The target is the glycine cleavage system H protein from Mycoplasmopsis: MKKLIGKFTLEYLDDKYEYVLRLTPDAQDELISIKELKILVKENSVYSTDELFMIIHTAKEEKEFKMPIKASIIKINNSILAKPSLISSVYDDENWIATLKDINKEEYDKLDEFAMWDRYQSLIS

The starting binder is a nanobody of 126 residues: EVQLQASGGGLVQAGGSLRLSCAASGRTDSVKGMAWFRQAPGKEREFVTAISRLGRYTSYTDSVKGRFTISRDNAKNTVYLEMNSLKPEDTAVYYCATVGGDGSYFYLKPEAYVYWGQGTQVTVSS

Predicted starting complex, target first:
């Protein structure tokens, strides 16, 4: 299950006790012709809500992305650093930004469920 | 300032098909993702399906997966719902809805949606 927060979704992985950070479909659709993507946060570090963590340059503008929630960074997706267009992929194994931990569970549980997830399931069955 | 017009409903026998349309007018540049909800008599309005602004993502409630297909034609500012293998439990008023300019899409909760169509009746007889 994914939850919506700002321009992101957070998916809790129960078997790993970690969260996966991705852009919403809307945020992806706003990124036309990505030229450059910079990640400003480090693995194994803690960041507060609203700290700048990513900058994306498109053909039209520079977009700044701030931490949507206080969290510790576990892992950053090196594939989107090498190929920024992957952040807008429809495939979840390509488009993830970072894995997170130490998110306040009460704050996470209050977030709205995100309903845009079912294409992989219909193709599998 | 966005108006949504749902159409294409009707009476159909179980196993039949219908195609619903939701045409947007007014400030159509404000139209983002679109969703279909349905409401049967005596029940609350429930999420059926949604499509993202560029059509790259879709979502379906479990009871309609494999039977319903959502699509859109942005040149016509219209979203379509192809309903196949219809069942009597699909009988409802079907509403299309969109979120305004705040950027939140594809909530299961109807209160997240700002603009609503008037609805179109779908009746599936056994």
């Amino acid at each position: 299950m994914k939850k919506l927060i700002g321009k992101f979704t957070l998916e809790y992985l129960d078997d790993k006790y970690e969260y996966v950070l991705r852009l919403t479909p809307d945020a992806q659709d706003e990124l036309i012709s990505i030229k450059e993507l910079k990640i400003l946060v480090k693995e194994n570090s803690v960041y507060s809500t609203d700290e700048l963590f990513m900058i994306i340059h498109t053909a039209k503008e520079e977009k700044e992305f701030k931490m949507p929630i206080k969290a510790s960074i576990i892992k950053i997706n090196n594939s989107i650093l090498a190929k920024p267009s992957l952040i807008s992929s429809v495939y979840d194994d390509e488009n993830w930004i970072a894995t997170l931990k130490d998110i306040n569970k009460e704050e996470y549980d209050k977030l709205d469920e995100f309903a845009m997830w079912d294409r992989y399931q219909s193709l599998i069955s | 300032e966005v108006q949504l017009q749902a159409s294409g409903g009707g009476l159909v026998q179980a196993g039949g098909s219908l195609r619903l349309s939701c045409a947007a007018s007014g400030r159509t540049d404000s139209v983002k993702g679109m969703a279909w909800f349905r409401q049967a008599p005596g029940k609350e309005r429930e999420f059926v399906t949604a499509i993202s602004r560029l059509g790259r993502y879709t979502s379906y409630t479990d009871s309609v997966k494999g039977r319903f297909t959502i699509s859109r034609d942005n040149a016509k500012n219209t979203v379509y719902l192809e309903m196949n293998s219809l069942k009597p439990e699909d009988t409802a008023v079907y509403y299309c809805a969109t979120v305004g300019g705040d950027g939140s899409y594809f909530y299961l909760k109807p209160e997240a949606y700002v603009y609503w169509g008037q609805g179109t009746q779908v009746t599936v007889s056994s």

The site combines a helical stretch of the target, including Pro25, Asp26, Gln28, Asp29 and Glu30, with a long loop running from Asp112 toward the C-terminus. The target's Leu4, Ser88 and Val90 also contribute, so the surface mixes acidic and hydrophobic patches. At the start, the nanobody's CDR2 lies against the target's Gln28, Asp29 and Val90, while CDR3 reaches Leu4, Asp26 and the long loop. Residues are numbered sequentially along each chain, without an antibody numbering scheme.

Every structure and binding effect described here is a prediction, and nothing has been measured. Each variant makes its substitutions in the binder and is compared with the working design, the best one found up to that point.

With p.Tyr105Ser, computed binding goes up sharply. The original CDR3 tyrosine rests against the target's Asp26 and hydrogen bonds to it. Serine still forms a hydrogen bond there, its backbone now engages Asp26 too, and the nanobody settles into a different position. Removing the ring probably lets the loop approach the carboxylate more closely. Ser105 enters the working design.

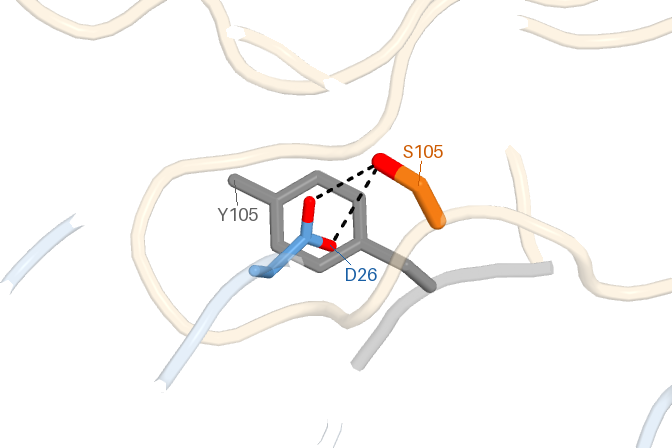
The p.Tyr105Ser substitution beside the target's Asp26, with the old side chain in gray, the new one in orange and target residues in blue. Dashes in these pictures mark polar contacts in a single prediction; the discussion ignores those that don't recur across predictions.

The pair p.Ile51Leu/p.Ser59Asp sends computed binding far down. Neither CDR2 residue has a stable contact with the target beforehand, and afterward the complex cannot be modelled with confidence. An extra negative charge may be unwelcome near an acidic target, or leucine may disturb the base of the loop, but the effects cannot be separated. Both are discarded.

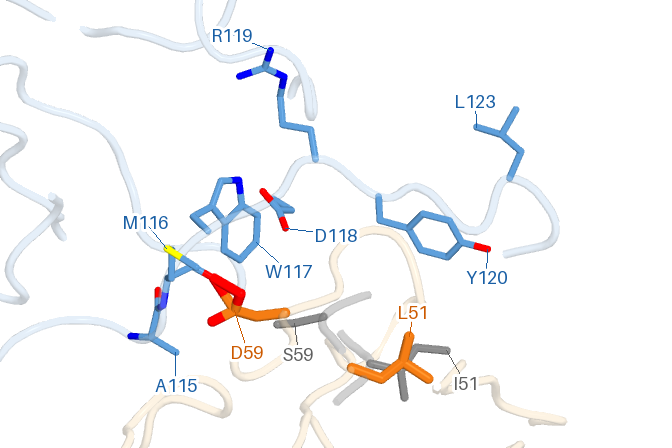
The p.Ile51Leu/p.Ser59Asp substitutions, with the target's Ala115 through Tyr120 and Leu123.

Computed binding goes up with p.Thr58Ser. Threonine at this CDR2 position only grazes the target's Tyr120 and Gln121. Serine sits against Tyr120 and makes a main-chain hydrogen bond with the backbone of the target's Asp118, while the binder's framework Phe47 gains contact with the target's Ala115. Losing a methyl group plausibly lets the two backbones draw together. The working design takes on Ser58.

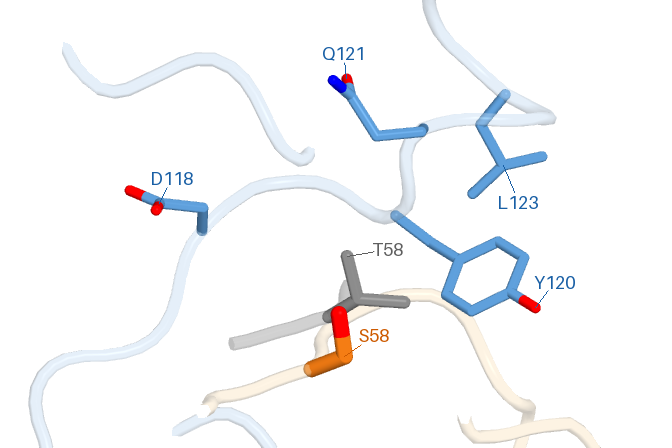
The p.Thr58Ser substitution, with the target's Asp118, Tyr120, Gln121 and Leu123.

For p.Arg53His, computed binding goes down steeply. The CDR2 arginine hydrogen bonds to the backbone of the target's Asp29. Histidine looks well connected, with backbone hydrogen bonds to the target's Asp26 and Asp29 and a hydrogen bond to Glu30, although the binder's Ile51 and Ile70 lose the target's Tyr120. The contacts alone do not explain so large a drop. Giving up a positive charge beside an acidic helix may contribute, and Arg53 stays.

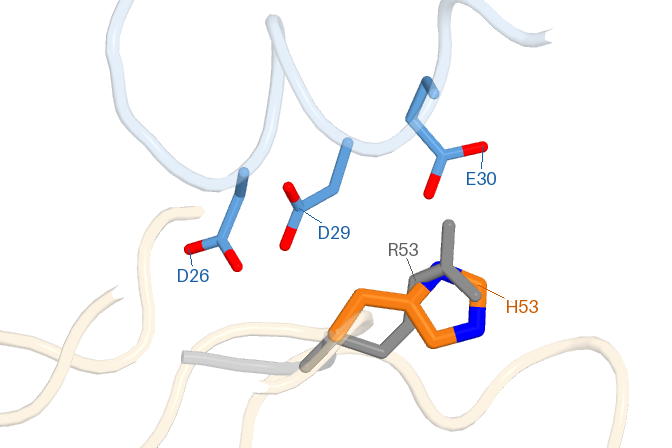
The p.Arg53His substitution, with the target's Asp26, Asp29 and Glu30.

The variant p.Tyr107Lys takes computed binding down. In CDR3, Tyr107 touches the target's Leu4 and Asp112 and hydrogen bonds to the latter. Lysine reaches the same residues and turns that bond into a salt bridge. Neighboring binder residues gain contacts along the long loop, while CDR2 loses contacts with the target's Tyr120. An exposed salt bridge may not repay the cost of restraining and partly desolvating a lysine, and the variant is set aside.

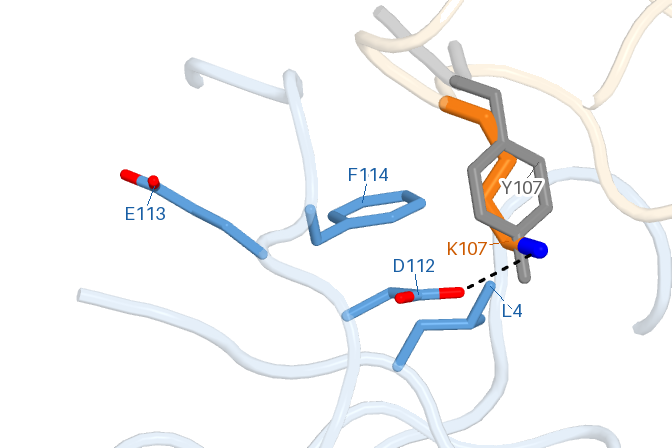
The p.Tyr107Lys substitution, with the target's Leu4, Asp112, Glu113 and Phe114.

After p.Ser52Glu, computed binding goes down a long way. The CDR2 serine sits just within reach of the target's Pro25 and Asp29, and with glutamate there is no reliable placement of the binder. Crowding and repulsion from Asp29 are both likely causes, so the working design keeps Ser52.

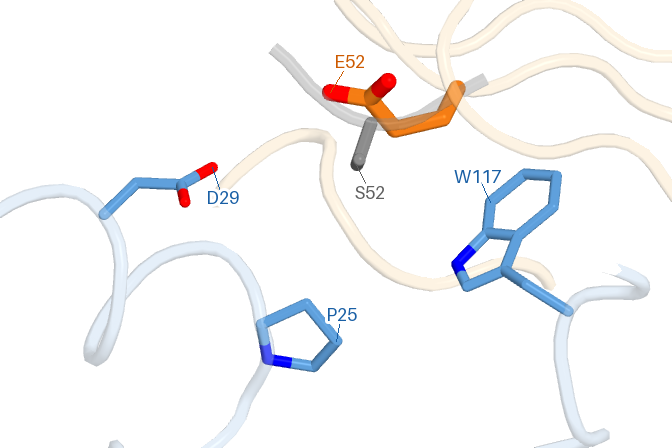
The p.Ser52Glu substitution, with the target's Pro25, Asp29 and Trp117.

Together, p.Leu54Val/p.Tyr107Trp bring computed binding down heavily. Valine in CDR2 still touches the target's Asp29 but lacks the backbone hydrogen bond that Leu54 makes to it. Tryptophan keeps the target's Leu4 and reaches Phe114, at the expense of the bond to Asp112. The binder's Arg56 also loses its hydrogen bond to the target's Gln28. Either substitution could be responsible, and neither is kept.

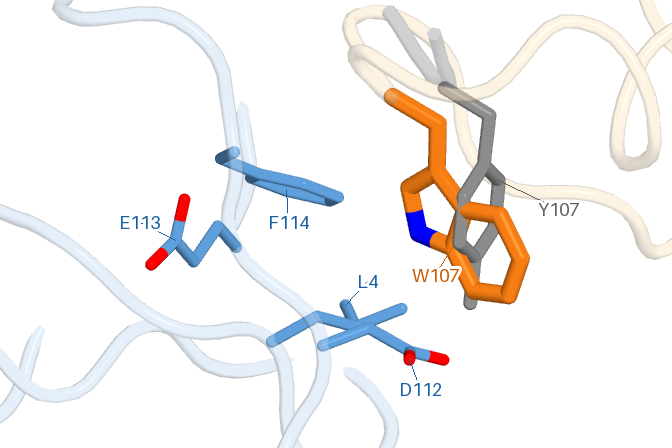
The p.Tyr107Trp substitution, with the target's Leu4, Asp112, Glu113 and Phe114.

Computed binding goes far down with p.Ser59Thr. In the current complex, the binder's Ser59 hydrogen bonds to the backbone of the target's Met116 and lies against Trp117. Threonine preserves the bond but loses Trp117, and nearby CDR2 residues lose contacts with the target's Tyr120. There seems to be little room for a branched side chain where the chains run this close, and serine remains.

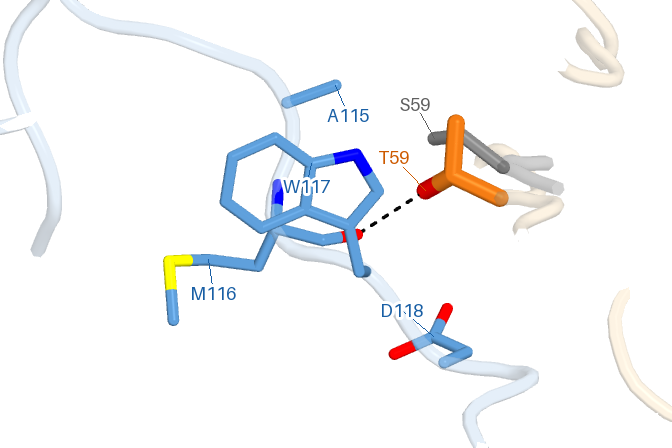
The p.Ser59Thr substitution, with the target's Ala115, Met116, Trp117 and Asp118.

With p.Tyr107Asn, computed binding goes up. Asparagine does what tyrosine did, touching the target's Leu4 and hydrogen bonding to Asp112, with a much shorter side chain. The binder's Ser59 now bonds to the backbone of the target's Ala115, and its Ser104 to the backbone of Gly6. The same Tyr120 contacts disappear as with lysine, so their loss need not be damaging. A compact, neutral donor appears to let CDR3 sit more snugly, and Asn107 joins the working design.

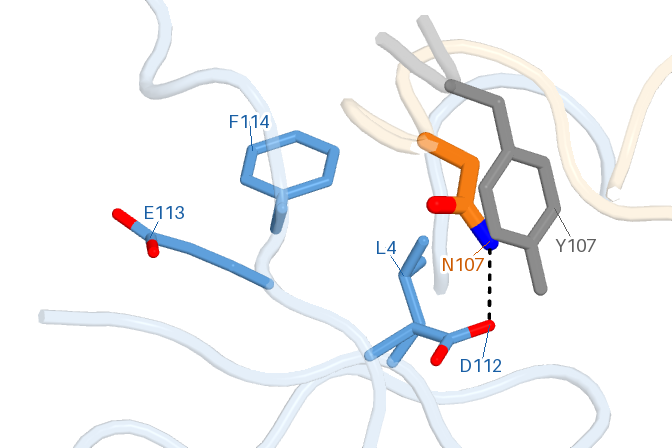
The p.Tyr107Asn substitution, with the target's Leu4, Asp112, Glu113 and Phe114.

The substitution p.Lys109Ser leaves computed binding about level. The CDR3 lysine forms a salt bridge with the target's Asp112, whereas serine makes no lasting contact, and the binder's Ser59 also lets go of the target's Ala115. The bridge seems to be worth little, perhaps because water competes for both charges. With nothing gained, Lys109 is retained.

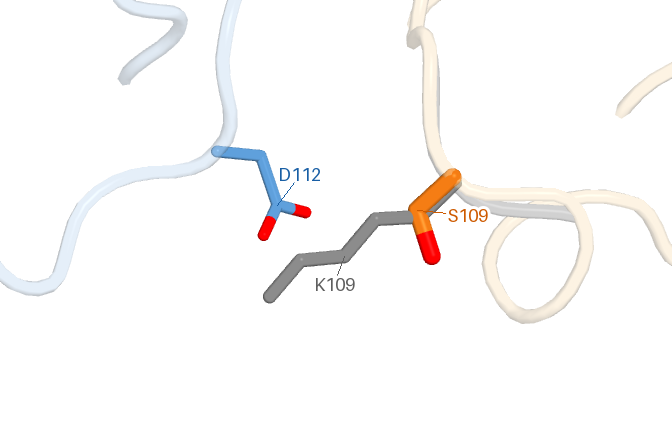
The p.Lys109Ser substitution, with the target's Asp112.

Computed binding holds roughly steady with p.Gly103Arg. Glycine and arginine alike only brush the target's Asp26 from this CDR3 position, so the new charge finds no firm partner. The binder's Ser104 loses contact with the target's Leu4. The working design is unchanged.

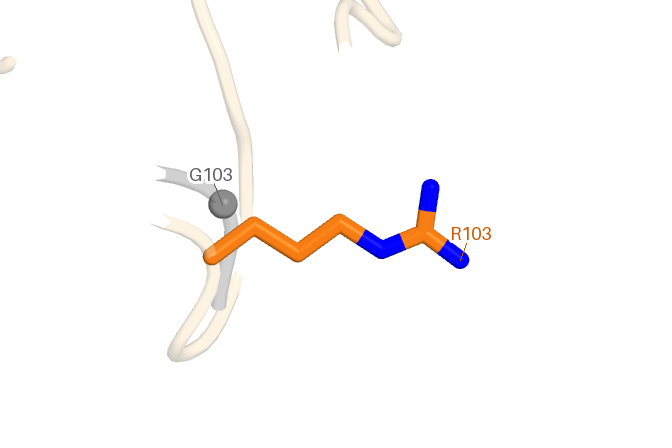
The p.Gly103Arg substitution, with no target residue near enough to be drawn.

For p.Asn107Ser, computed binding goes down. Serine hardly reaches the target's Leu4 and Asp112, and asparagine's hydrogen bond is gone. Next door, the binder's Leu108 loses its main-chain bond with the target's Glu113. Serine is probably too short to span the gap, which suggests a limit to shrinking this position. Asn107 stays.

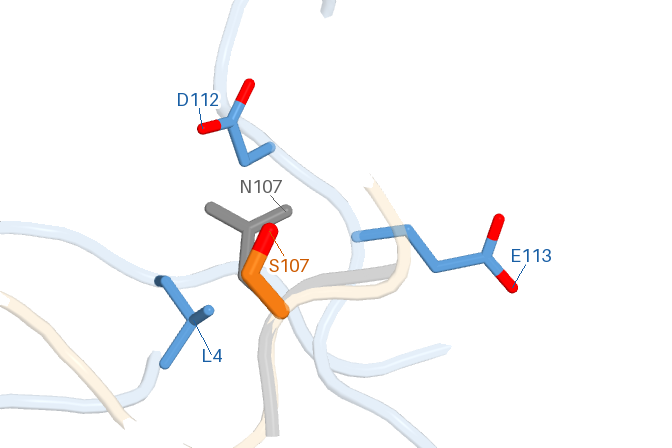
The p.Asn107Ser substitution, with the target's Leu4, Asp112 and Glu113.

The variant p.Ser104Thr makes little difference to computed binding. Both residues touch the target's Leu4 from CDR3. Threonine adds contact with the target's Thr24 but gives up serine's hydrogen bond to the Gly6 backbone. The trade looks even, and Ser104 is kept.

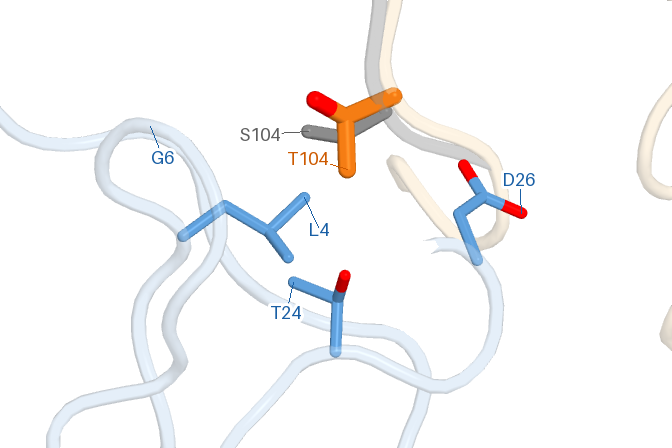
The p.Ser104Thr substitution, with the target's Leu4, Gly6, Thr24 and Asp26.

With p.Lys32Pro/p.Phe106Pro, computed binding goes down drastically. The binder's Phe106 lies against the target's Pro25, Phe114 and Ala115 and shares a backbone hydrogen bond with Ala115. Proline, which has neither an aromatic ring nor a backbone NH, touches only the target's Trp117. In CDR1, Pro32 largely loses lysine's contact with the target's Asp26, and the whole binder moves. Losing Phe106 is a plausible cause, though either proline could distort its loop. Both are dropped.

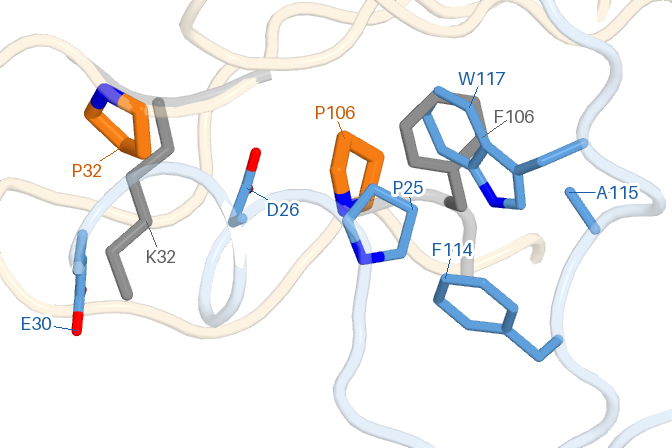
The p.Lys32Pro/p.Phe106Pro substitutions, with the target's Pro25, Asp26, Glu30, Phe114, Ala115 and Trp117.

Computed binding goes down with p.Phe106Trp. Tryptophan still meets the target's Pro25 and Phe114, but loses both the packing and the backbone bond at Ala115. The binder's Ser59 comes away from Ala115 as well. The larger ring may prop the chains apart, so phenylalanine remains.

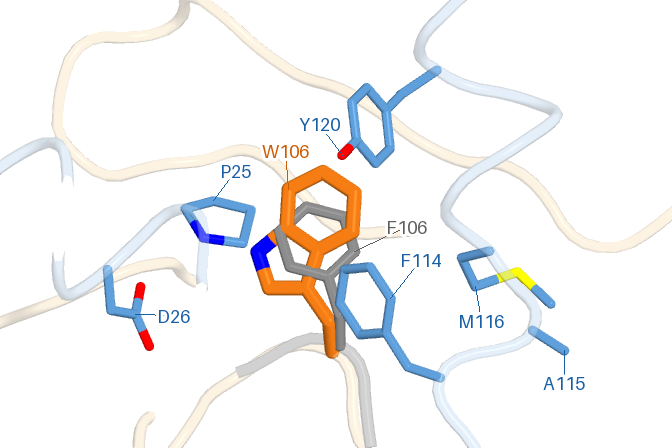
The p.Phe106Trp substitution, with the target's Pro25, Asp26, Phe114, Ala115, Met116 and Tyr120.

The combination p.Lys32Tyr/p.Gly103Arg sends computed binding up. Tyr32 gives up lysine's contact with the target's Asp26 without finding another, and Arg103 again only skims Asp26. Instead, the binder repositions. Its Ser52 hydrogen bonds to the target's Asp29, and its Arg53 trades a bond to the Asp29 backbone for a salt bridge with Glu30. Its Arg56 loses a salt bridge to Asp29 and a bond to the target's Ser88. Arg103 alone changed little, so Tyr32 seems to matter, probably indirectly, but it may need the arginine. Both pass into the working design.

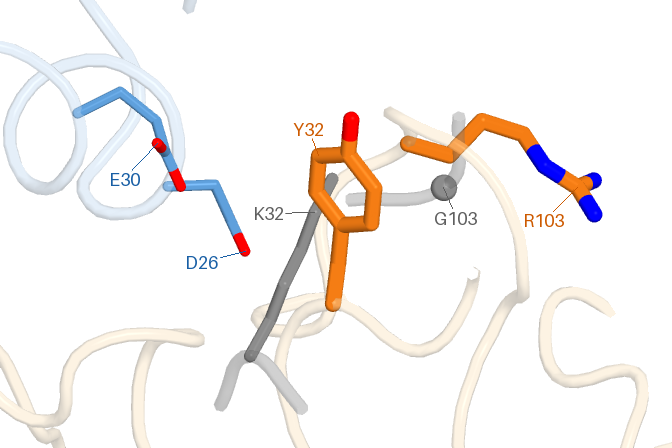
The p.Lys32Tyr/p.Gly103Arg substitutions, with the target's Asp26 and Glu30.

After p.Asp102Ala, computed binding goes far down. The CDR3 aspartate has only a marginal contact with the target's Lys7, while alanine touches Glu30. Despite some new contacts elsewhere, the binder's Ser52 loses the target's Asp29 and its Arg53 loses the bridge to Glu30. Asp102 may help hold the loops in their new arrangement, and it stays.

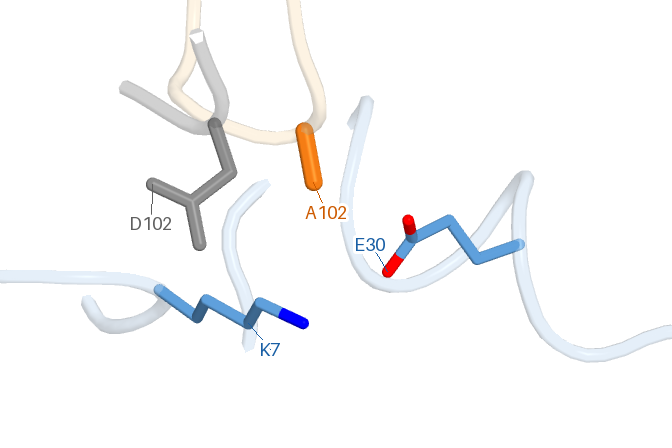
The p.Asp102Ala substitution, with the target's Lys7 and Glu30.

The best design overall carries p.Lys32Tyr/p.Thr58Ser/p.Gly103Arg/p.Tyr105Ser/p.Tyr107Asn. Its computed binding is far above that of the starting nanobody, and its interface is modelled with confidence.

Its sequence is: EVQLQASGGGLVQAGGSLRLSCAASGRTDSVYGMAWFRQAPGKEREFVTAISRLGRYSSYTDSVKGRFTISRDNAKNTVYLEMNSLKPEDTAVYYCATVGGDRSSFNLKPEAYVYWGQGTQVTVSS

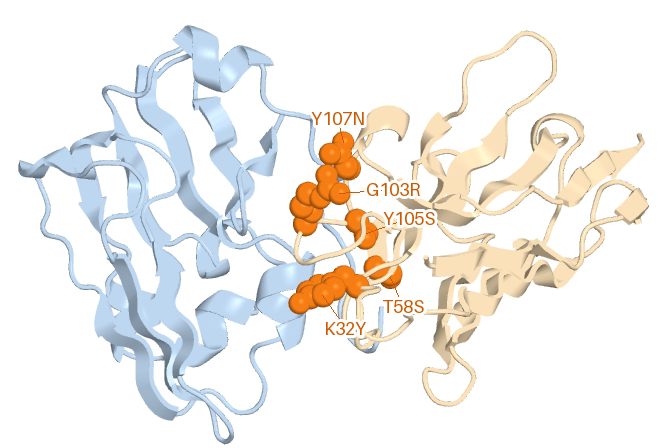
The whole final complex, with the target in pale blue, the binder in pale orange and side chains that differ from the start as orange spheres.

At the target's acidic helix, the predictions favor small hydroxyl side chains and a well-placed positive charge: the binder's Ser105 at Asp26, Ser52 at Asp29 and Arg53 at Glu30. The binder's Leu54 and Arg56 also hold Asp29, and its Tyr57, never varied, covers the target's Pro25, Gln28 and Val90. Along the long loop, they favor close backbone contact, with serines at binder positions 58 and 59, phenylalanine at 106 against the target's Pro25 and Phe114, and a neutral, medium-length donor such as asparagine at 107 for Asp112.

The predictions argue against glutamate at binder position 52, histidine at 53, branching at 58 or 59, a larger ring at 106, and lysine or serine at 107. Positions 104 and 109 look more tolerant. They also favor keeping Asp102 and the Tyr32 and Arg103 pair, which scarcely touch the target but appear to influence how the binder meets it.